# Substitutions in an antibody Fv against a *Sphingobium baderi* protein

The target was the RNA polymerase sigma factor 70 region 4 type 2 domain-containing protein of *Sphingobium baderi*.

Target sequence: MKSPVMSLPEDEDWDALFDLPHLTQRAYYLHRRNRLTVEQAAQRLGITREQADSYIRIAHRHVVAPYVN

Starting Fv, numbered sequentially along each chain: VH: EVQLVESGGGLVQPGKSLKLSCEASGFTFSNYAMHWVRQAPGRGLESVAYIFIDGSNSKYADAVKGRFTVSRDNAKNLLFLQMNILKSEDTAMYYCARDNKGLDYWGQGTMVTVSS VL: DIQMTQSPSSLPASLGDRVTINCQASQDIGRFLNWYQQKPGKAPKLLIYYRRPSNDGVPSRFSGSGSGRDSSFTISSLESEDIGSYYCQQDLEVPLTFGPGTKLEIK

Backbone model:
Amino acid sequence: MKSPVMSLPEDEDWDALFDLPHLTQRAYYLHRRNRLTVEQAAQRLGITREQADSYIRIAHRHVVAPYVN
Amino acid sequence: EVQLVESGGGLVQPGKSLKLSCEASGFTFSNYAMHWVRQAPGRGLESVAYIFIDGSNSKYADAVKGRFTVSRDNAKNLLFLQMNILKSEDTAMYYCARDNKGLDYWGQGTMVTVSS
Amino acid sequence: DIQMTQSPSSLPASLGDRVTINCQASQDIGRFLNWYQQKPGKAPKLLIYYRRPSNDGVPSRFSGSGSGRDSSFTISSLESEDIGSYYCQQDLEVPLTFGPGTKLEIK
């Protein structure tokens, strides 16, 4: 059974990222915390939009895993 | 065994150009983004330029935008910094650095002096 | 670009002192902050990555802490080899930006 989608704990989300590659951590923080679009995050990181999108999706799955069974 | 060796520094007059090189060895150069960081005598560290692993994306500090160009040749393990329209405030030690969970390896630096 | 400030600019201290250097970013950078040590005539050396030691060779007396816009670097008990300059650096976005530095001197 899956939990409904809910707001994640604000500051605790960032601790969950620590084991991920550093670009993945940065991309997710820019997108979720700083509310940048995927394209804006890519520009701030100096990577492609496709890479940023991939990193953000990987980070999101990692962060939400403890809340989804 | 990771080594980064900068070269191409020297004394130049304002308005002139200079091209710096950084030769990498001991690691797979094409897997890492690279940075140029400079330090004026007696001053702090200042990022100058960033280049992505394949050279497809570059970023610059505001002070050097439009004057400096970073590039790389992954086949030859070389990083470059083309510096045009040099100013006295560009006088500094120039380091190349590898981006891997921080700037984990740095070269010894090459000194650029811009003086009339 | 994210601007970084750092205090104090110069820090005289005695051997064995607890030393703290502060760093502030112009915006929230989370935990994406590094600390470097530089000896005169040498390239900087990465000590702290995202508020943790960068590798197992970093002495345990060095630590980083803080969140959001404010971070600190601490030497729990100053040793003579710790003389040098210390820089914080934001690692959230490019271009990476450094604090202005803190020169640590033994009294």
């Amino acid at each position: 059974m899956k939990s409904p989608v809910m707001s994640l704990p604000e500051d605790e989300d960032w601790d969950a990222l620590f084991d991920l590659p550093h670009l993945t951590q940065r991309a997710y923080y820019l997108h979720r915390r700083n509310r940048l679009t995927v394209e804006q995050a890519a520009q701030r990181l100096g990577i492609t939009r496709e890479q940023a999108d991939s990193y953000i999706r990987i980070a999101h799955r990692h962060v939400v895993a403890p809340y989804v069974n | 065994e990771v080594q980064l060796v900068e070269s191409g520094g020297g004394l130049v007059q304002p308005g002139k150009s200079l091209k710096l090189s950084c030769e990498a060895s001991g690691f797979t150069f094409s897997n890492y983004a690279m940075h140029w960081v400079r330090q004026a005598p007696g001053r702090g560290l200042e990022s100058v330029a960033y280049i992505f692993i394949d050279g497809s994306n570059s970023k610059y500090a505001d002070a050097v935008k439009g004057r400096f160009t970073v590039s790389r040749d992954n086949a030859k393990n070389l990083l470059f910094l083309q510096m045009n329209i040099l100013k006295s405030e560009d006088t500094a030690m120039y380091y190349c650095a590898r981006d891997n969970k921080g700037l984990d390896y740095w070269g010894q630096g090459t000194m650029v002096t811009v003086s009339s | 670009d994210i601007q970084m400030t750092q205090s104090p600019s110069s820090l005289p201290a005695s051997l064995g002192d607890r030393v703290t250097i502060n760093c502030q970013a112009s915006q929230d950078i989370g935990r994406f902050l590094n600390w470097y040590q530089q000896k005169p005539g040498k390239a900087p050396k990465l000590l702290i990555y995202y508020r943790r030691p960068s590798n197992d060779g970093v002495p345990s007396r060095f630590s980083g802490s803080g969140s959001g816009r404010d971070s600190s670097f601490t030497i729990s008990s100053l040793e003579s080899e710790d003389i040098g300059s210390y820089y914080c650096q934001q690692d959230l976005e490019v271009p990476l930006t450094f604090g202005p530095g803190t020169k640590l001197e033994i009294k």

All structures and binding outcomes were computed predictions, and none was measured experimentally.

## Light-chain p.Glu93Asn

The p.Glu93Asn variant, in CDR-L3, was predicted to lose much affinity relative to the starting design. Glutamate had formed a salt bridge with target Arg44, whereas neutral asparagine merely rested against it. A new bridge between light-chain Asp91 and target Arg26 apparently did not compensate.

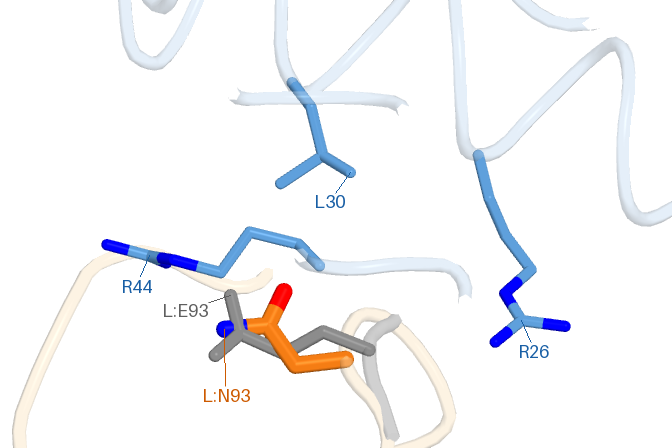
Light-chain p.Glu93Asn, with the old side chain gray, the new one orange, and target Arg26, Leu30 and Arg44 blue. Only one of the repeated predictions is pictured each time, with dashes for its possible hydrogen bonds; the discussion ignores those that don't recur across predictions.

## Light-chain p.Tyr50Phe

When p.Tyr50Phe was introduced into CDR-L2, predicted binding declined. Without its hydroxyl, the ring kept contact with target Phe18 but left His22. Although polar contacts formed elsewhere, heavy-chain Tyr50 also lost its hold on target Gly46, so the cost may not have been purely local.

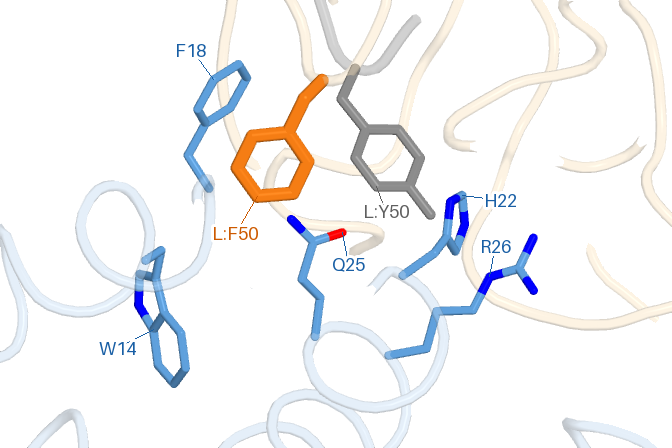
Light-chain p.Tyr50Phe with target Phe18, His22 and Gln25.

## Light-chain p.Glu93Tyr

As modelled, p.Glu93Tyr was a large loss for binding. The antibody could not be placed reliably on the target, leaving the new contacts unknown. Tyrosine, like asparagine, removed the charge facing target Arg44, suggesting that the salt bridge mattered.

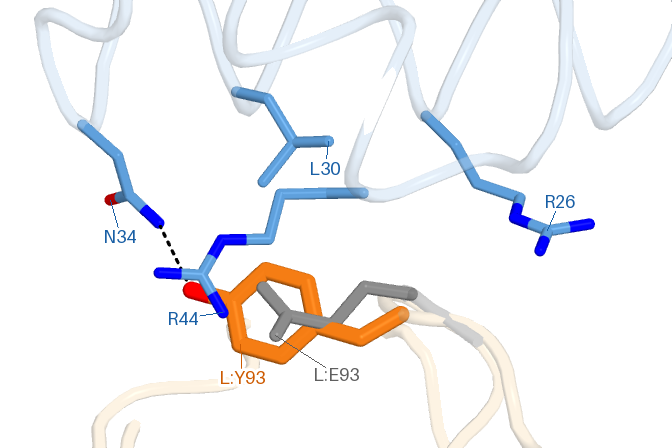
Light-chain p.Glu93Tyr with target Leu30, Asn34 and Arg44.

## Light-chain p.Arg31His

Compared with the starting design, the p.Arg31His variant was predicted to bind better. This CDR-L1 position exchanged a salt bridge with target Asp15 for packing against target Phe18 and a hydrogen bond to Gln25. Light-chain Tyr49 also gained a hydrogen bond to target His22. A compact polar ring plausibly suited this mixed aromatic and polar patch, and the variant became the working design.

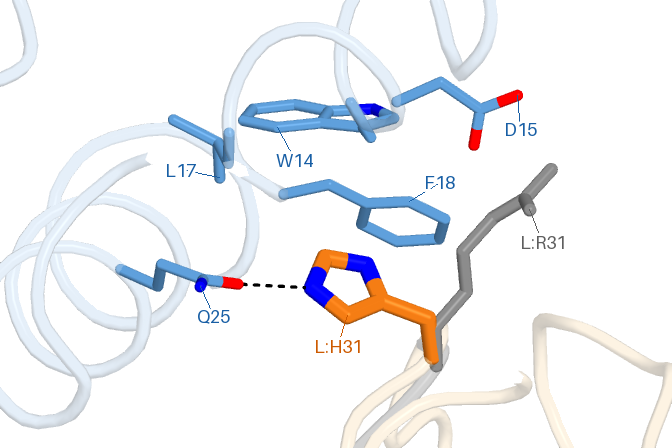
Light-chain p.Arg31His with target Asp15, Phe18 and Gln25.

## Light-chain p.Leu92Glu

With p.Leu92Glu in CDR-L3, computed binding came out far weaker than for the working design. Leucine had lain against target Tyr29 and Leu30 while its backbone hydrogen-bonded to Arg26. No dependable complex emerged, but burying a carboxylate on that hydrophobic surface was probably costly.

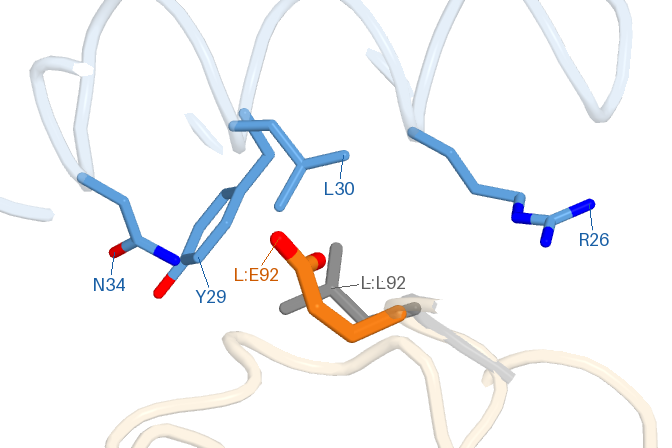
Light-chain p.Leu92Glu, overlaid on the earlier design's pose, with target Arg26, Tyr29 and Leu30.

## Light-chain p.Tyr50His

The p.Tyr50His variant was predicted to lose affinity. In the working design, tyrosine hydrogen-bonded to target His22 and packed against Gln25, whereas histidine made only a hydrogen bond to Gln25. Both replacements here had lost contact with target His22, suggesting that tyrosine's full reach was useful.

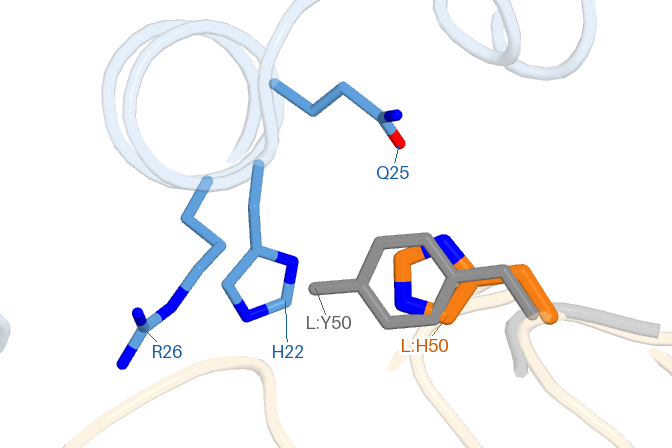
Light-chain p.Tyr50His with target His22, Gln25 and Arg26.

## Light-chain p.Phe32Val

When p.Phe32Val was introduced into CDR-L1, modelled binding declined steeply. The phenyl ring had spanned Gln25, Arg26 and Tyr29 on a target helix. Short, branched valine probably could not cover that surface, although the variant's placement was too uncertain to show this.

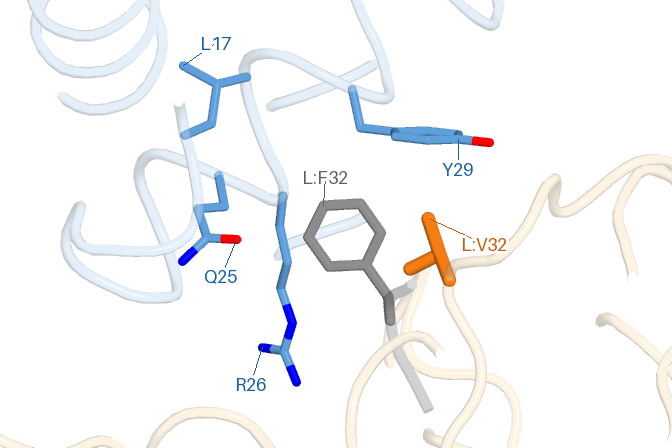
Light-chain p.Phe32Val with target Gln25, Arg26 and Tyr29.

## Light-chain p.Asp91Lys

By prediction, p.Asp91Lys in CDR-L3 was a gain for binding. Lysine kept the backbone hydrogen bond to target Arg26 and added packing against it, despite bringing like charges together. Around target His22, light-chain Tyr49 and Tyr50 traded hydrogen bonds for packing, and the backbone of heavy-chain Asn100 gained a hydrogen bond. These changes may have outweighed the repulsion. The substitution joined light-chain His31 in the working design.

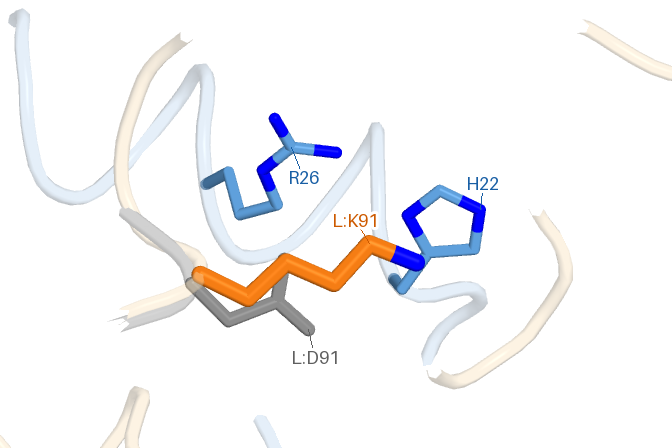
Light-chain p.Asp91Lys with target His22 and Arg26.

## Heavy-chain p.Phe52Glu

Against the working design, predicted binding of the p.Phe52Glu variant was judged far worse. The CDR-H2 phenylalanine had rested on target Ile47 and Gln51, whereas glutamate only grazed Leu23, Gly46 and Ile47. Heavy-chain Tyr50 also lost its hydrogen bond to target Gly46. A flexible acid seemed a poor substitute for a broad nonpolar face.

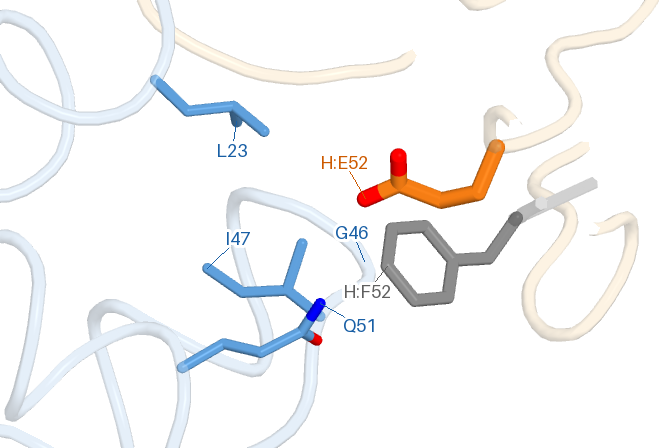
Heavy-chain p.Phe52Glu with target Leu23, Gly46, Ile47 and Gln51.

## Light-chain p.Lys91Leu

With p.Lys91Leu, predicted binding came out weaker than for the working design. Leucine retained the backbone hydrogen bond to target Arg26 but packed against His22 instead, while heavy-chain Asn100 and light-chain Tyr49 lost their contacts with that histidine. Removing the like charge thus brought no net benefit, perhaps because lysine's length supported the surrounding arrangement.

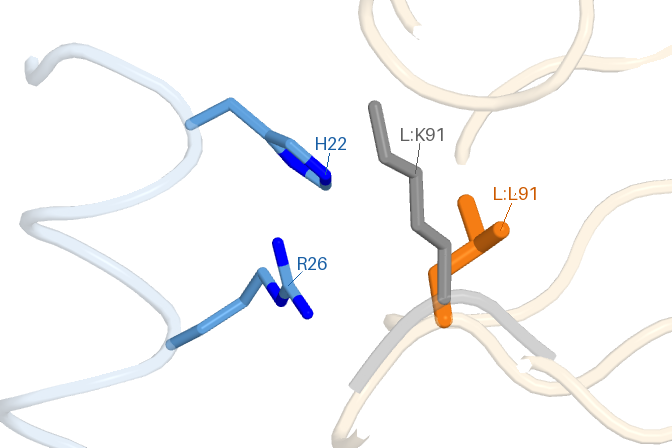
Light-chain p.Lys91Leu with target His22 and Arg26.

## Light-chain p.Arg51Ala

The p.Arg51Ala variant was predicted roughly to keep the affinity of the working design. Shortening this CDR-L2 side chain removed a salt bridge with target Asp15 and packing against Phe18. Light-chain Tyr50 gained contact with target Phe18 and a hydrogen bond to Gln25, possibly compensating. Arginine was retained.

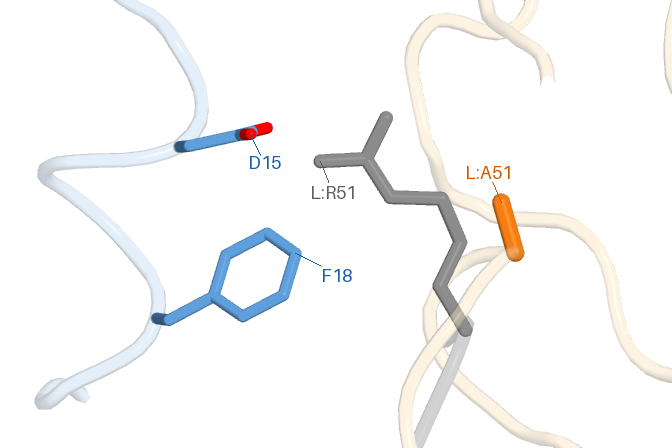
Light-chain p.Arg51Ala with target Asp15 and Phe18.

## Heavy-chain p.Phe52Tyr

When p.Phe52Tyr was introduced, computed binding held about steady. Tyrosine preserved the packing against target Ile47 and Gln51 and added a hydrogen bond to the latter. Taken with the glutamate result, this pointed to the ring as the useful feature. The working design kept phenylalanine.

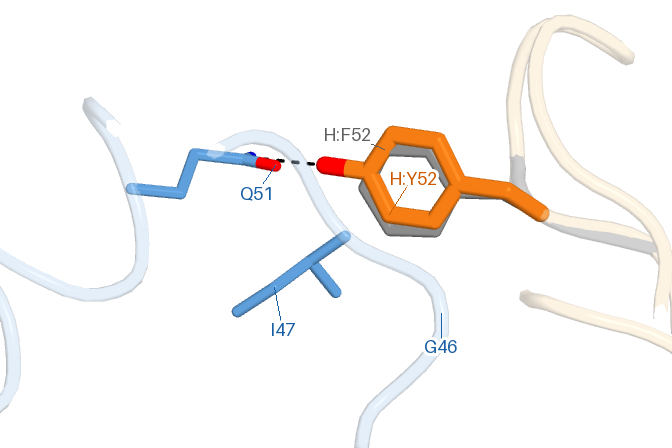
Heavy-chain p.Phe52Tyr with target Gly46, Ile47 and Gln51.

## Light-chain p.Val94Tyr

In the model, p.Val94Tyr in CDR-L3 was a major loss for binding. Tyrosine kept valine's backbone hydrogen bond with target Arg44 and its contact with Leu45, and also engaged Arg26. However, heavy-chain Tyr50 parted from target Gly46, and heavy-chain Asn100 lost its bond to target His22. The added bulk may have unsettled the heavy chain.

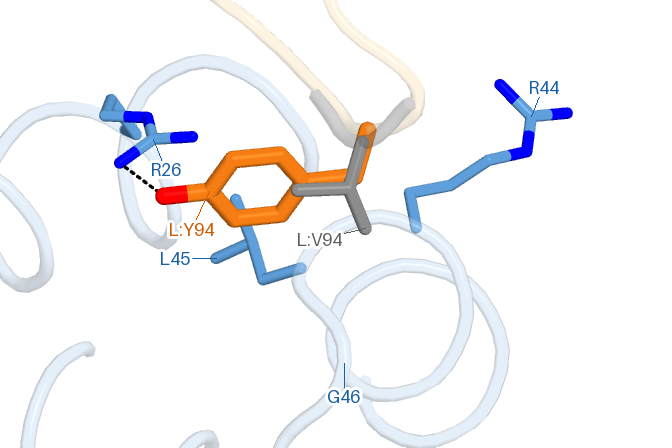
Light-chain p.Val94Tyr with target Arg26, Arg44, Leu45 and Gly46.

## Light-chain p.Phe32Asp

Set beside the working design, the p.Phe32Asp variant was predicted to bind far worse. No trustworthy arrangement of the complex was found. Like valine, aspartate lacked the ring that had covered target Gln25, Arg26 and Tyr29, and any attraction to the arginine seemed insufficient to replace it.

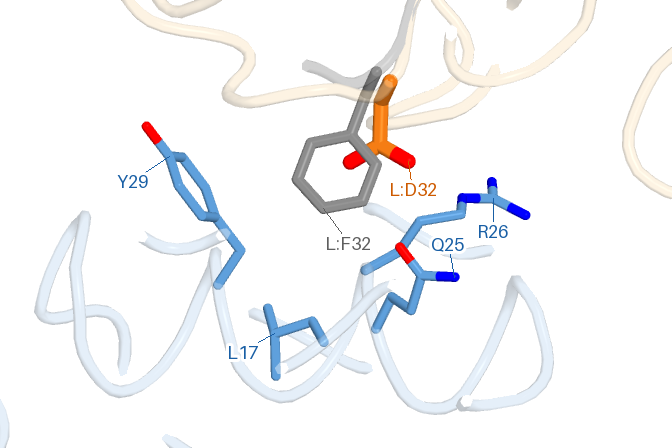
Light-chain p.Phe32Asp, overlaid on the earlier design's pose, with target Gln25, Arg26 and Tyr29.

## Heavy-chain p.Tyr50Asn

With p.Tyr50Asn in CDR-H2, modelled binding came out much weaker than for the working design. Tyrosine had lain against Gly46 in a target loop and hydrogen-bonded to its backbone. Asparagine, presumably too short, made no consistent contact, and heavy-chain Phe52 lost its packing against target Gln51.

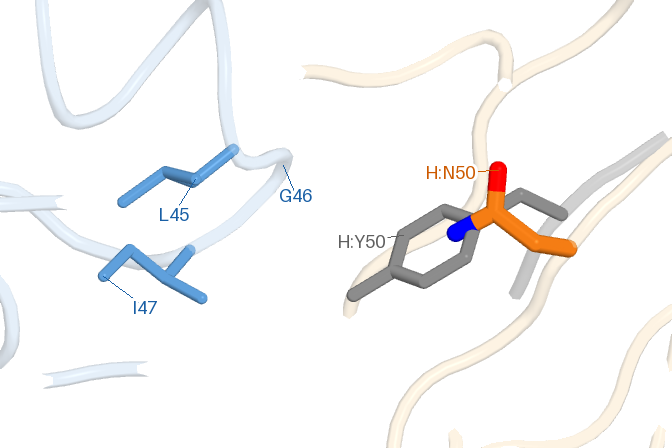
Heavy-chain p.Tyr50Asn with target Leu45, Gly46 and Ile47.

## Light-chain p.Tyr49His

The p.Tyr49His variant was expected to keep about the same affinity as the working design. This framework tyrosine had packed against target His22, which histidine scarcely reached, implying that the contact contributed little. The substitution was not carried forward.

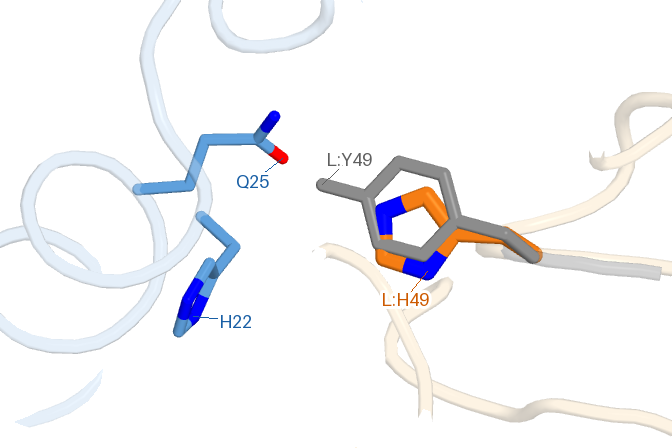
Light-chain p.Tyr49His with target His22 and Gln25.

## Light-chain p.Arg31His with p.Asp91Lys

The best design overall carried these two substitutions and was predicted to bind far better than the starting Fv, with a confidently modelled interface.

Final sequence: VH: EVQLVESGGGLVQPGKSLKLSCEASGFTFSNYAMHWVRQAPGRGLESVAYIFIDGSNSKYADAVKGRFTVSRDNAKNLLFLQMNILKSEDTAMYYCARDNKGLDYWGQGTMVTVSS VL: DIQMTQSPSSLPASLGDRVTINCQASQDIGHFLNWYQQKPGKAPKLLIYYRRPSNDGVPSRFSGSGSGRDSSFTISSLESEDIGSYYCQQKLEVPLTFGPGTKLEIK

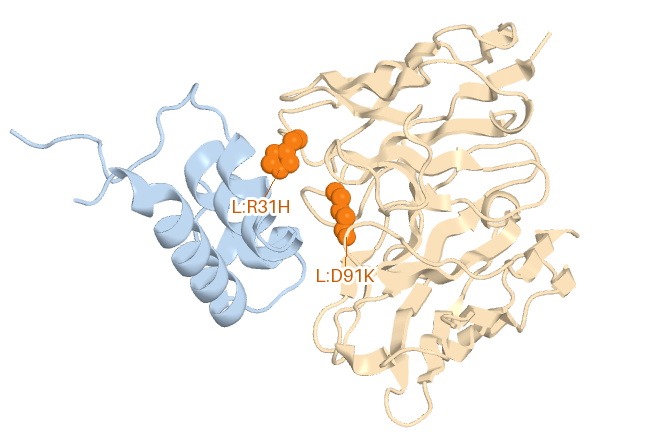
The final complex, with the target pale blue, the antibody pale orange, and light-chain His31 and Lys91 as orange spheres.

The predictions favored aromatic and hydrophobic cover along the target helix from His22 to Leu30, supplied by light-chain Phe32, Leu92 and Tyr50, the last with its hydroxyl intact. They preferred histidine to arginine at light-chain position 31, and lysine to aspartate or leucine at position 91, neither of which charge pairing alone would have suggested.

From target Arg44 to Gln51, they favored an acidic glutamate at light-chain position 93, compact valine at light-chain position 94, tyrosine at heavy-chain position 50 to reach the target backbone, and phenylalanine or tyrosine at heavy-chain position 52. Light-chain positions 49 and 51 each tolerated the one substitution tried. The changes to avoid, on these predictions, were removing the central aromatic rings, placing an acid against the hydrophobic patches, neutralizing the partner of target Arg44, and adding bulk at light-chain position 94.